The target was a fluoroacetyl-CoA-specific thioesterase-like domain-containing protein from Carnobacteriaceae.

Target sequence: MMMEEQSKRFLVKNEDTALAFGSGDLLVLATPRLIAMLENTAKEMPLELLKDDETTVGIEMNLKHLKATAVGKEVVCFAKLTEIKKSILFFEIKATVGEDVIATGTHIRAIVNKQLFMKKI

Starting nanobody sequence: EVQVVESGGGLVQPGGSLRLSCAASGFSFSLSRYSIGWYRQAPGNQHERVAIILKLGLTYYPDSVKGRFTISRDNAKNTGYLQMNSLKSEDTAVYYCATILRSPSGTVTRYWGQGTQVTVSS

Folding the sequences together gives this model.
Amino acid sequence: MMMEEQSKRFLVKNEDTALAFGSGDLLVLATPRLIAMLENTAKEMPLELLKDDETTVGIEMNLKHLKATAVGKEVVCFAKLTEIKKSILFFEIKATVGEDVIATGTHIRAIVNKQLFMKKI
Amino acid sequence: EVQVVESGGGLVQPGGSLRLSCAASGFSFSLSRYSIGWYRQAPGNQHERVAIILKLGLTYYPDSVKGRFTISRDNAKNTGYLQMNSLKSEDTAVYYCATILRSPSGTVTRYWGQGTQVTVSS
């Protein structure tokens, strides 16, 4: 089966560091910030599928953060849509700095109606 | 610019089959740069997404048609298809094809056909 892919680029800033996030003590890209970058990339991939009143919500994120990244580096995030089951979207995710793979993982999102979803929370 | 024409609609008995075609023209490149969608609208209802085939072949179907409908594409002929089997009266609607372009910025544009009527009735 052919896979659909989206990529996005993010500059690592001081506010993106583990020290700034409080998730670690060092001035390196925080894992939770990298997760947010990857989720943003995955969120934007399936836009062709969505009706105007729909969006996707994250269900699961599994990530291995393999290499540290300094402030000032550019991270490229990739999301591949590998499977659609009913309204559930399955992604493979990856991030790179240059040729180095800094993270790999999986992500699951659900298509929801915006108004109906907000009404039920 | 991009023009889309549906064909293949008609009257069919419950349990029957139809094959809809979606002929696209007027684009500078190949249909391979577009996703293709089939939608339907019954009187008094909002249109329903029936099938999508993405540029690289991944498909989506809602539960209401999964297992009965199959979307496909022939990029060399600039044509998409919707094979509809085991038709039910609930499938009665006007069916619309769209070619779907996503810009690098994420803007989605749909180029619609005029629609083709499918009526499932005994």
């Amino acid at each position: 089966m052919m896979m659909e892919e989206q990529s996005k680029r993010f500059l690592v800033k001081n506010e993106d560091t583990a020290l700034a996030f409080g998730s670690g003590d060092l001035l390196v890209l925080a894992t939770p910030r990298l997760i947010a970058m990857l989720e943003n990339t995955a969120k934007e991939m399936p836009l062709e599928l969505l009706k105007d009143d729909e969006t996707t919500v994250g269900i699961e994120m599994n990530l291995k953060h393999l290499k540290a990244t300094a402030v000032g580096k550019e991270v490229v995030c990739f999301a591949k849509l590998t499977e659609i089951k009913k309204s559930i979207l399955f992604f493979e995710i990856k991030a790179t700095v240059g040729e180095d793979v800094i993270a790999t993982g999986t992500h699951i999102r659900a298509i929801v109606n915006k108004q109906l979803f907000m009404k039920k929370i | 610019e991009v023009q889309v024409v549906e064909s293949g609609g008609g009257l069919v008995q419950p349990g029957g089959s139809l094959r809809l075609s979606c002929a696209a023209s007027g684009f500078s490149f190949s249909l391979s740069r577009y996703s293709i969608g089939w939608y339907r609208q019954a009187p008094g209802n909002q249109h329903e997404r029936v099938a999508i085939i993405l540029k690289l072949g991944l498909t989506y179907y809602p539960d209401s048609v999964k297992g009965r409908f199959t979307i496909s594409r022939d990029n060399a002929k600039n044509t998409g298809y919707l094979q509809m089997n085991s038709l039910k009266s609930e499938d009665t609607a006007v069916y619309y094809c769209a070619t779907i372009l996503r810009s690098p910025s994420g803007t989605v544009t749909r180029y619609w056909g005029q629609g083709t009527q499918v009526t499932v009735s005994s």

All structures and binding outcomes described here were computed rather than measured.

## Variant 1: Y60H, R102Y

With Y60H and R102Y, the nanobody was predicted to bind far worse than the starting design, which remained the running best. In CDR3, R102 had formed a salt bridge with target E48 and hydrogen bonds to target Q6 and the E44 and M45 backbone. In CDR2, Y60 had rested against target I84. The variant could not be placed reliably, plausibly because tyrosine lacks arginine's charge and multiple hydrogen-bond donors, although Y60H may have contributed.

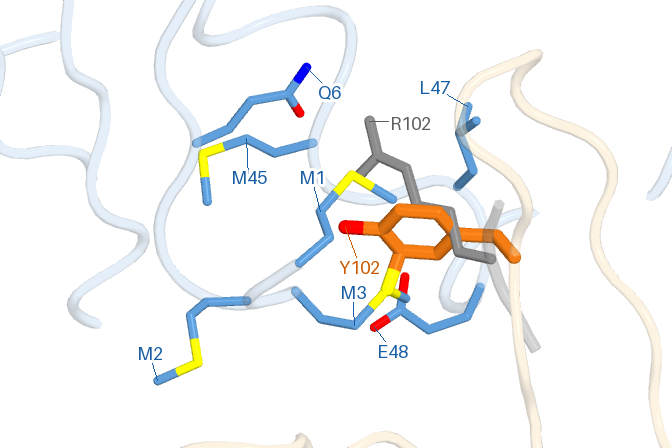
R102Y (old side chain gray, new orange) with target residues in blue, including Q6, M45 and E48. Only one of the repeated predictions is pictured each time, with dashes for its possible hydrogen bonds; the discussion ignores those that don't recur across predictions.

## Variant 2: S30G, K55V, L56N, S103G

For the variant combining S30G, K55V, L56N and S103G, modelled binding was much weaker, with no dependable pose. Neither serine had steadily touched the target, so the CDR2 edits were the likelier cause. Valine removed the charge that K55 had paired with target E48, while asparagine made a polar site of L56, which had lain against target M2, M3 and E4.

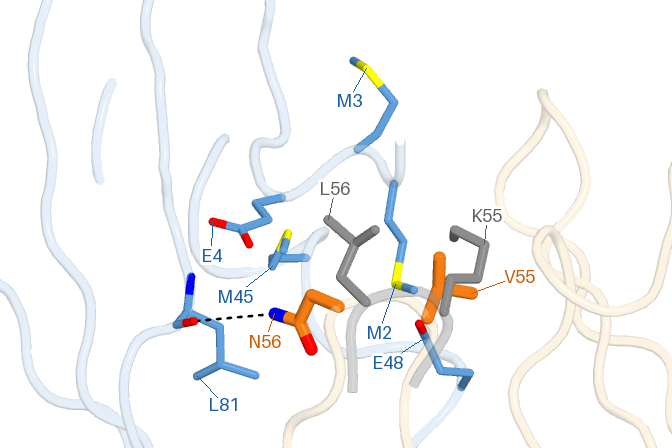
L56N and K55V with target M2, M3, E4 and E48.

## Variant 3: S35R, K55N

The prediction for S35R with K55N was greatly weakened binding. S35 in CDR1 had only grazed target E48, the salt-bridge partner of binder K55. No reliable complex emerged, suggesting that a bulky positive residue at position 35 either fitted poorly or could not replace the lysine.

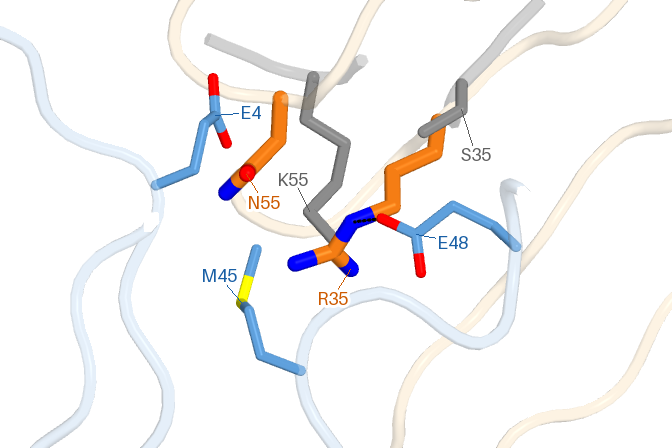
S35R and K55N with target E4, M45 and E48.

## Variant 4: S35A, G106A

In silico, S35A and G106A improved affinity, and this variant became the running best. Where serine had grazed target E48, A35 packed against it, and position 106 exchanged a glancing contact with target L47 for packing against E44. Binder D63 gained a salt bridge with target K86, while binder K55 lost its backbone hydrogen bond to target E4. Small nonpolar side chains seemed to fit well against the target helix, though neither edit was tested alone.

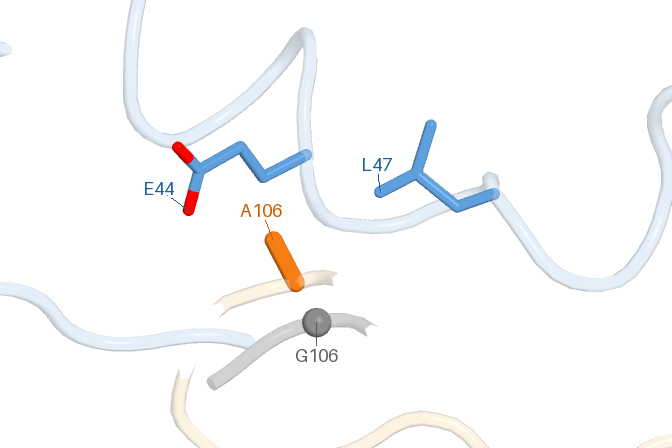
G106A with target E44 and L47.

## Variant 5: L54R, K55R, R102Y, A106W

L54R, K55R, R102Y and A106W appeared to compromise predicted binding severely. L54 had contacted target E4 and L49, whereas K55 by now only brushed the target. Placing a charge beside target L49, removing the R102 salt bridge and crowding target E44 with tryptophan could each explain why no convincing pose was found.

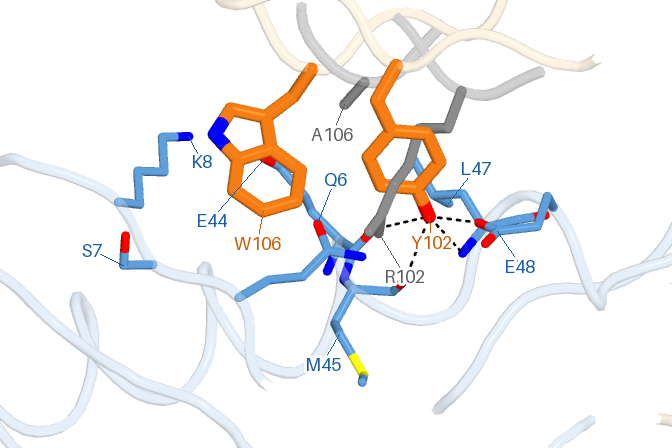
R102Y and A106W with target Q6, E44, M45 and E48.

## Variant 6: G57R, A106Q

As a result of G57R and A106Q, computed affinity decreased. R57 retained glycine's backbone hydrogen bond to target E4. Q106, however, only skimmed target Q6, E44 and L47, giving up alanine's packing, and binder R102 lost its hydrogen bond to target Q6. The longer, polar glutamine may have unsettled CDR3.

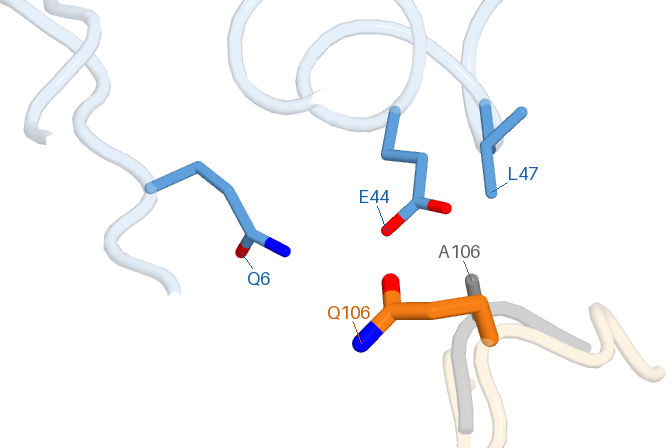
A106Q with target Q6, E44 and L47.

## Variant 7: L58T, Y60F, R102M, A106N

Against L58T, Y60F, R102M and A106N, the running best remained by far the better predicted binder. L58 had nestled against target E4, L81 and I84, with Y60 also meeting I84. The variant had no trustworthy pose. Threonine offers less hydrophobic surface, methionine cannot form a salt bridge with target E48, and asparagine may have fitted target E44 less well than alanine.

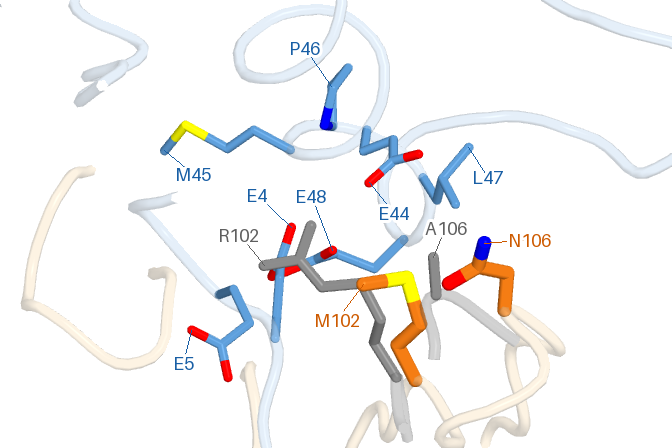
R102M and A106N with target E44, M45, L47 and E48.

## Variant 8: I52D, A106H, V108L, R110S

With I52D, A106H, V108L and R110S, the modelled interface bound far worse and its geometry was uncertain. Binder I52, A106 and V108 had covered target L49, E44 and L47, respectively. R110 had hydrogen-bonded to the target backbone at E48 and L50 and paired with target D52. Aspartate probably suited the leucine contact poorly, and serine lacked arginine's reach and charge.

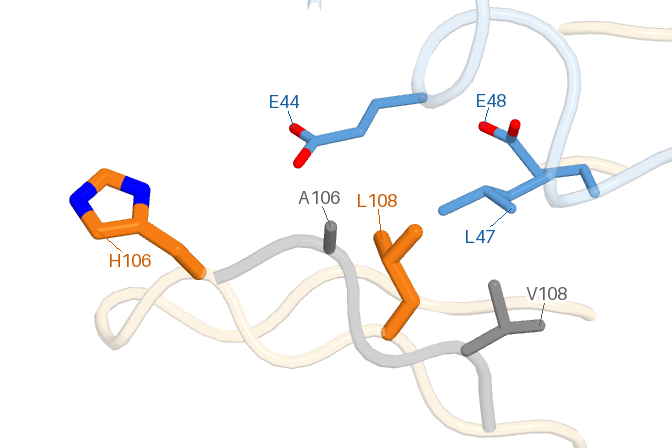
V108L and A106H, superimposed on the earlier design's pose, with target E44, L47 and E48.

## Variant 9: L58N, R102Y

L58N with R102Y was predicted to weaken binding sharply, leaving no credible pose. The edits replaced both the leucine lying against target L81 and I84 and the arginine paired with target E48. Every replacement of R102 had fared badly, consistent with an anchoring role, although other edits always accompanied it.

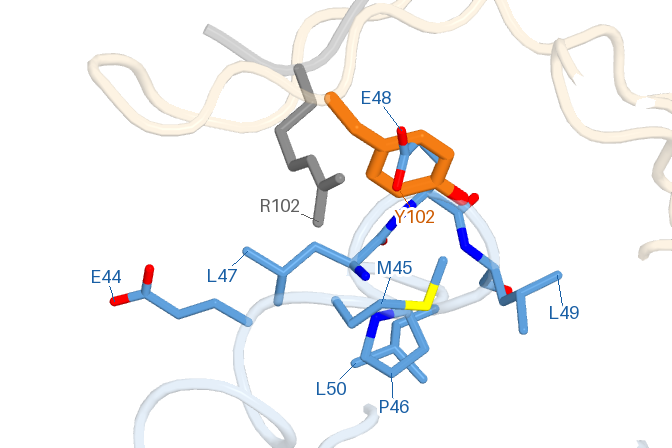
R102Y, superimposed on the earlier design's pose, with target E44, M45, L47 and E48.

## Variant 10: S30D, L56G, T107I

With S30D, L56G and T107I, affinity improved in silico, and all three edits were carried forward. G56 gave up leucine's packing against target M2 and E4 but kept the backbone hydrogen bond to E4. Binder L58 gained contact with target T82, and binder Y60 with target K86. Glycine may have let CDR2 settle more closely, although positions 30 and 107, without steady contacts before or after, could have acted indirectly.

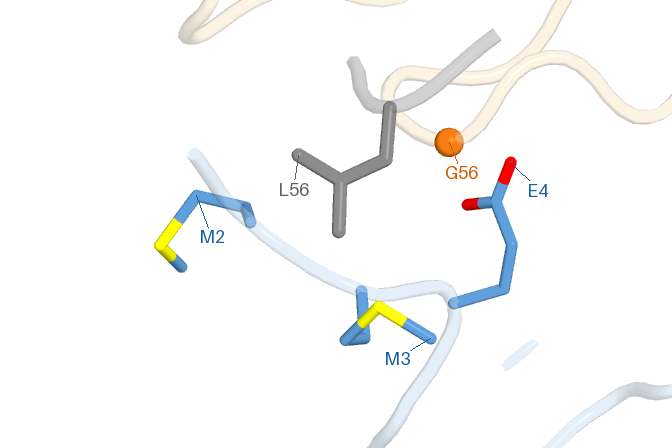
L56G with target M2, M3 and E4.

## Variant 11: I52D, G56H, I100R, R110Y

I52D, G56H, I100R and R110Y appeared to impair modelled binding heavily, and the nanobody could not be positioned with confidence. The isoleucines had packed against target L49 and E48, while G56 had hydrogen-bonded to target E4 and R110 to the target backbone. Introducing charges at two packing sites was one plausible cause among several.

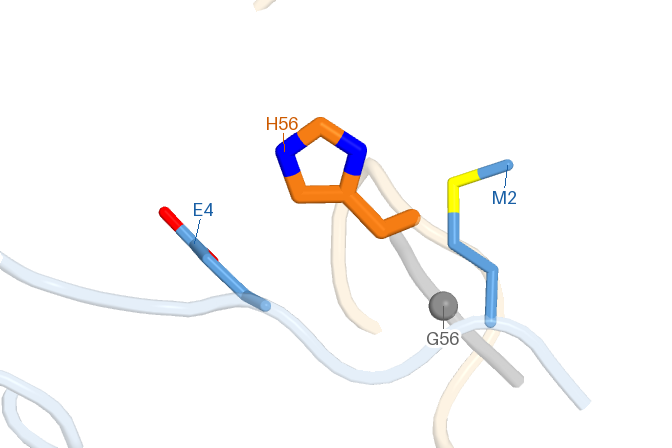
G56H with target M2 and E4.

## Variant 12: K55R, L101Y

After K55R and L101Y, predicted affinity held about level, and the running best was retained. Lysine had packed against target M2, whereas arginine only brushed target M3, E4, E5 and E48. Position 101 made no steady contact in either form. Binder L58 and R102 lost packing against target I84 and L47, respectively, at no evident net cost.

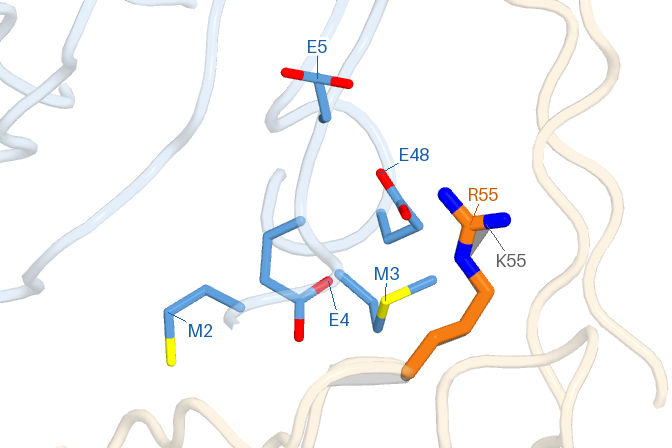
K55R with target M2, M3, E4, E5 and E48.

## Variant 13: K55V, G56N, A106G

A nanobody carrying K55V, G56N and A106G was expected to bind far worse than the running best, and had no reliable pose. The original residues had met target M2, E4 and E44, respectively. Losing the positive charge, glycine's backbone freedom or alanine's methyl group could each have mattered.

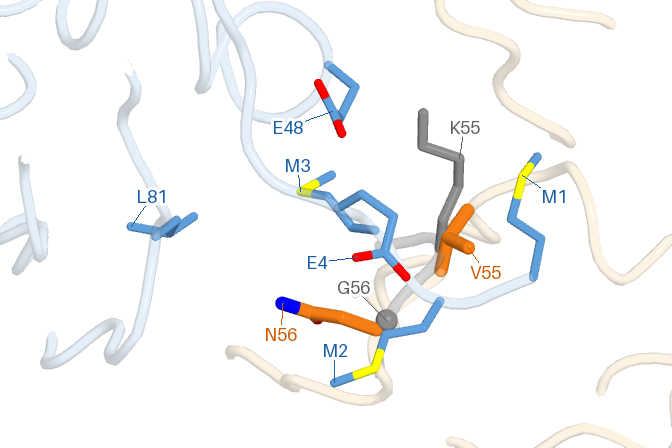
G56N and K55V with target M2, E4, E48 and L81.

## Variant 14: K55N, V108N

For the K55N and V108N variant, computed binding was much poorer and the arrangement unresolved. K55 had leaned on target M2, and V108 on target L47. Short, polar asparagines were probably poor partners for these hydrophobic side chains.

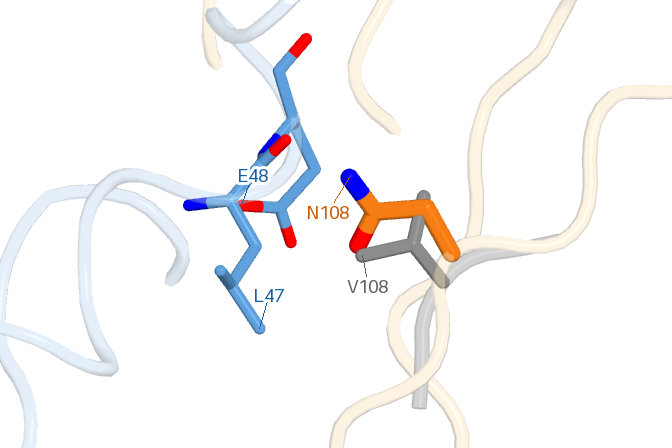
V108N with target L47 and E48.

## Variant 15: S28G, R33P, K55R, L101Y

S28G, R33P, K55R and L101Y were predicted to improve binding, giving a new running best. P33 lightly touched target M2, where R33 had made no steady contact, and R55 packed against M2 as lysine had. Positions 28 and 101 stayed off the interface. Binder R102 lost contact with target L47 but gained a hydrogen bond to the target E5 backbone. The backbone of binder P104 bonded to target Q6, and binder L54 reached target E48. Because K55R and L101Y had been neutral together, the gain probably depended on the CDR1 edits, perhaps through altered loop shape.

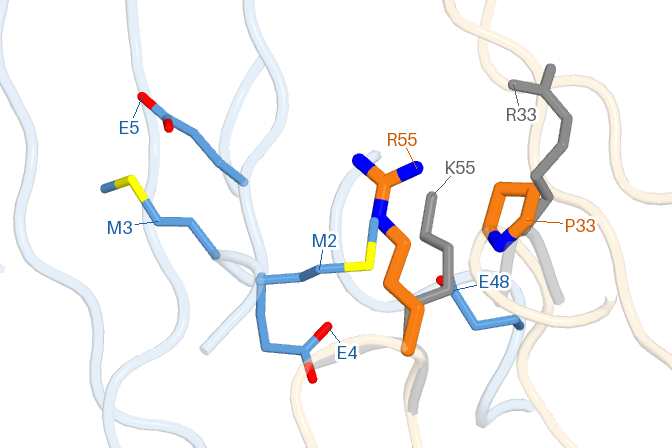
K55R and R33P with target M2, E4, E5 and E48.

## Variant 16: G28S, D30S, G56L, A106G

The reversions G28S, D30S, G56L and A106G appeared to reduce predicted binding greatly. Positions 28 and 30 still made no steady contact. L56 packed against target M3 and E4, but G106 surrendered the packing against target E44. Despite some gains elsewhere, binder L54 lost target E48 and L49, and binder R102 lost its bond to target E5. Added bulk at position 56 may have displaced more useful contacts.

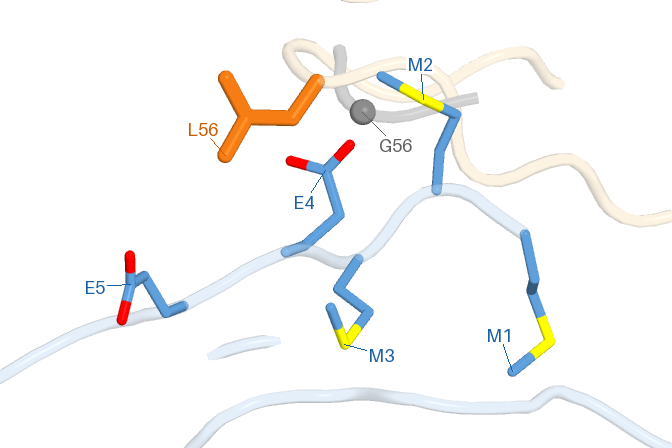
G56L with target M2, M3 and E4.

## Variant 17: G56N, P104E, A106G

As a result of G56N, P104E and A106G, computed affinity fell steeply. N56 packed against target E4 and hydrogen-bonded to the target L81 backbone, but binder positions 56 and 57 lost their backbone bonds to E4. E104 lost proline's backbone bond to target Q6, G106 left target E44, and binder L54 parted from target E4 and L49. The new contacts apparently could not offset disruption in both loops.

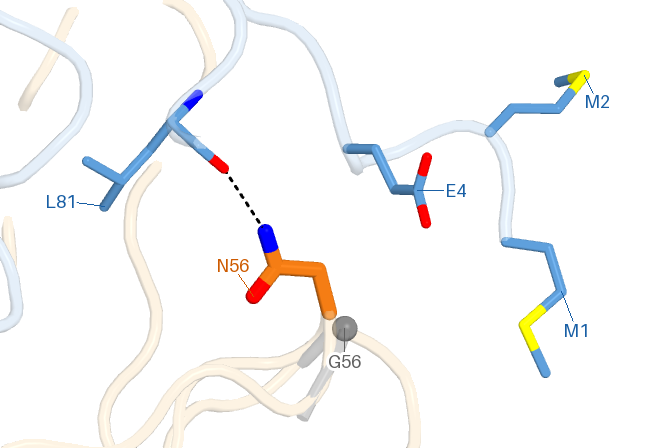
G56N with target M2, E4 and L81.

## Variant 18: G56S, Y60F

With G56S and Y60F, the variant was predicted to bind worse than the running best. F60 preserved tyrosine's packing against target K86. S56 kept the backbone bond to target E4 and added packing, and binder R55 also bonded to E4. However, binder G57 and L58 lost their own backbone bonds there, and binder L54 lost target E48. Even a small side chain at position 56 may have shifted the loop.

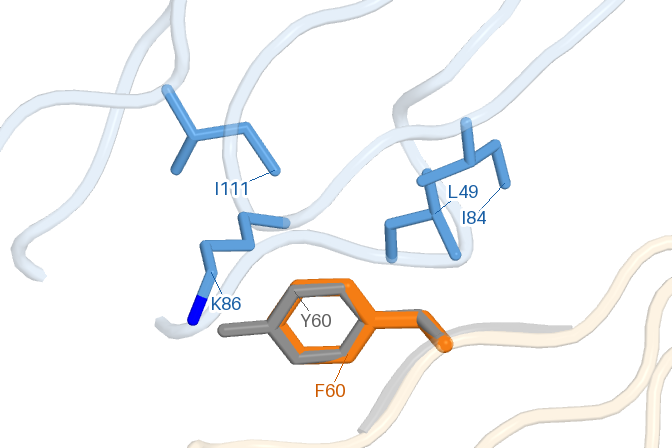
Y60F with target L49, I84 and K86.

## The final design and the target's preferences

Variant 15 was the best overall, with a confidently modelled interface and far better predicted binding than the start. It carried S28G, S30D, R33P, S35A, K55R, L56G, L101Y, G106A and T107I.

Final sequence: EVQVVESGGGLVQPGGSLRLSCAASGFGFDLSPYAIGWYRQAPGNQHERVAIILRGGLTYYPDSVKGRFTISRDNAKNTGYLQMNSLKSEDTAVYYCATIYRSPSAIVTRYWGQGTQVTVSS

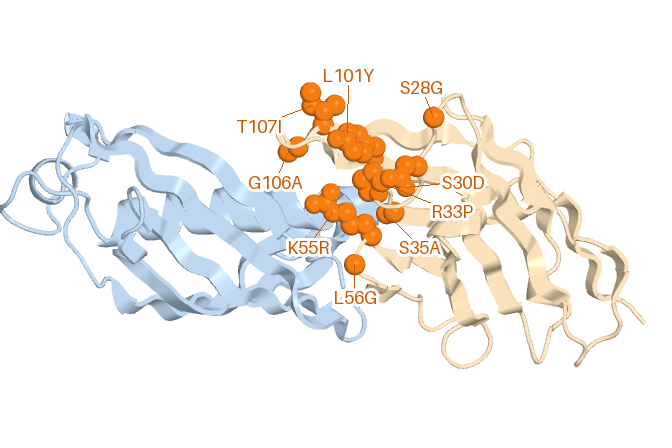
The final complex, with the target pale blue, the binder pale orange and side chains that differ from the start as orange spheres.

The predictions favored a binder that gripped the target helix around E44 to L49 with both arginines and nonpolar side chains. Binder R102 paired with target E48, R110 bonded to the target backbone, and framework R49 paired with target E54. Binder I52, L54, I100 and V108 packed against target L47 to L49, with small alanines preferred at positions 35 and 106.

In CDR2, they favored glycine at position 56, backbone hydrogen bonds from positions 56 to 58 to target E4, and lysine or arginine at 55. Leucine at 58 covered target L81, T82 and I84, and an aromatic ring at 60 met target K86. They disfavored replacing R102 or R110, placing polar residues at hydrophobic contacts, restoring a side chain at 56, and departing from alanine at 106. Because edits always came in combination, these preferences for individual positions remain inferences.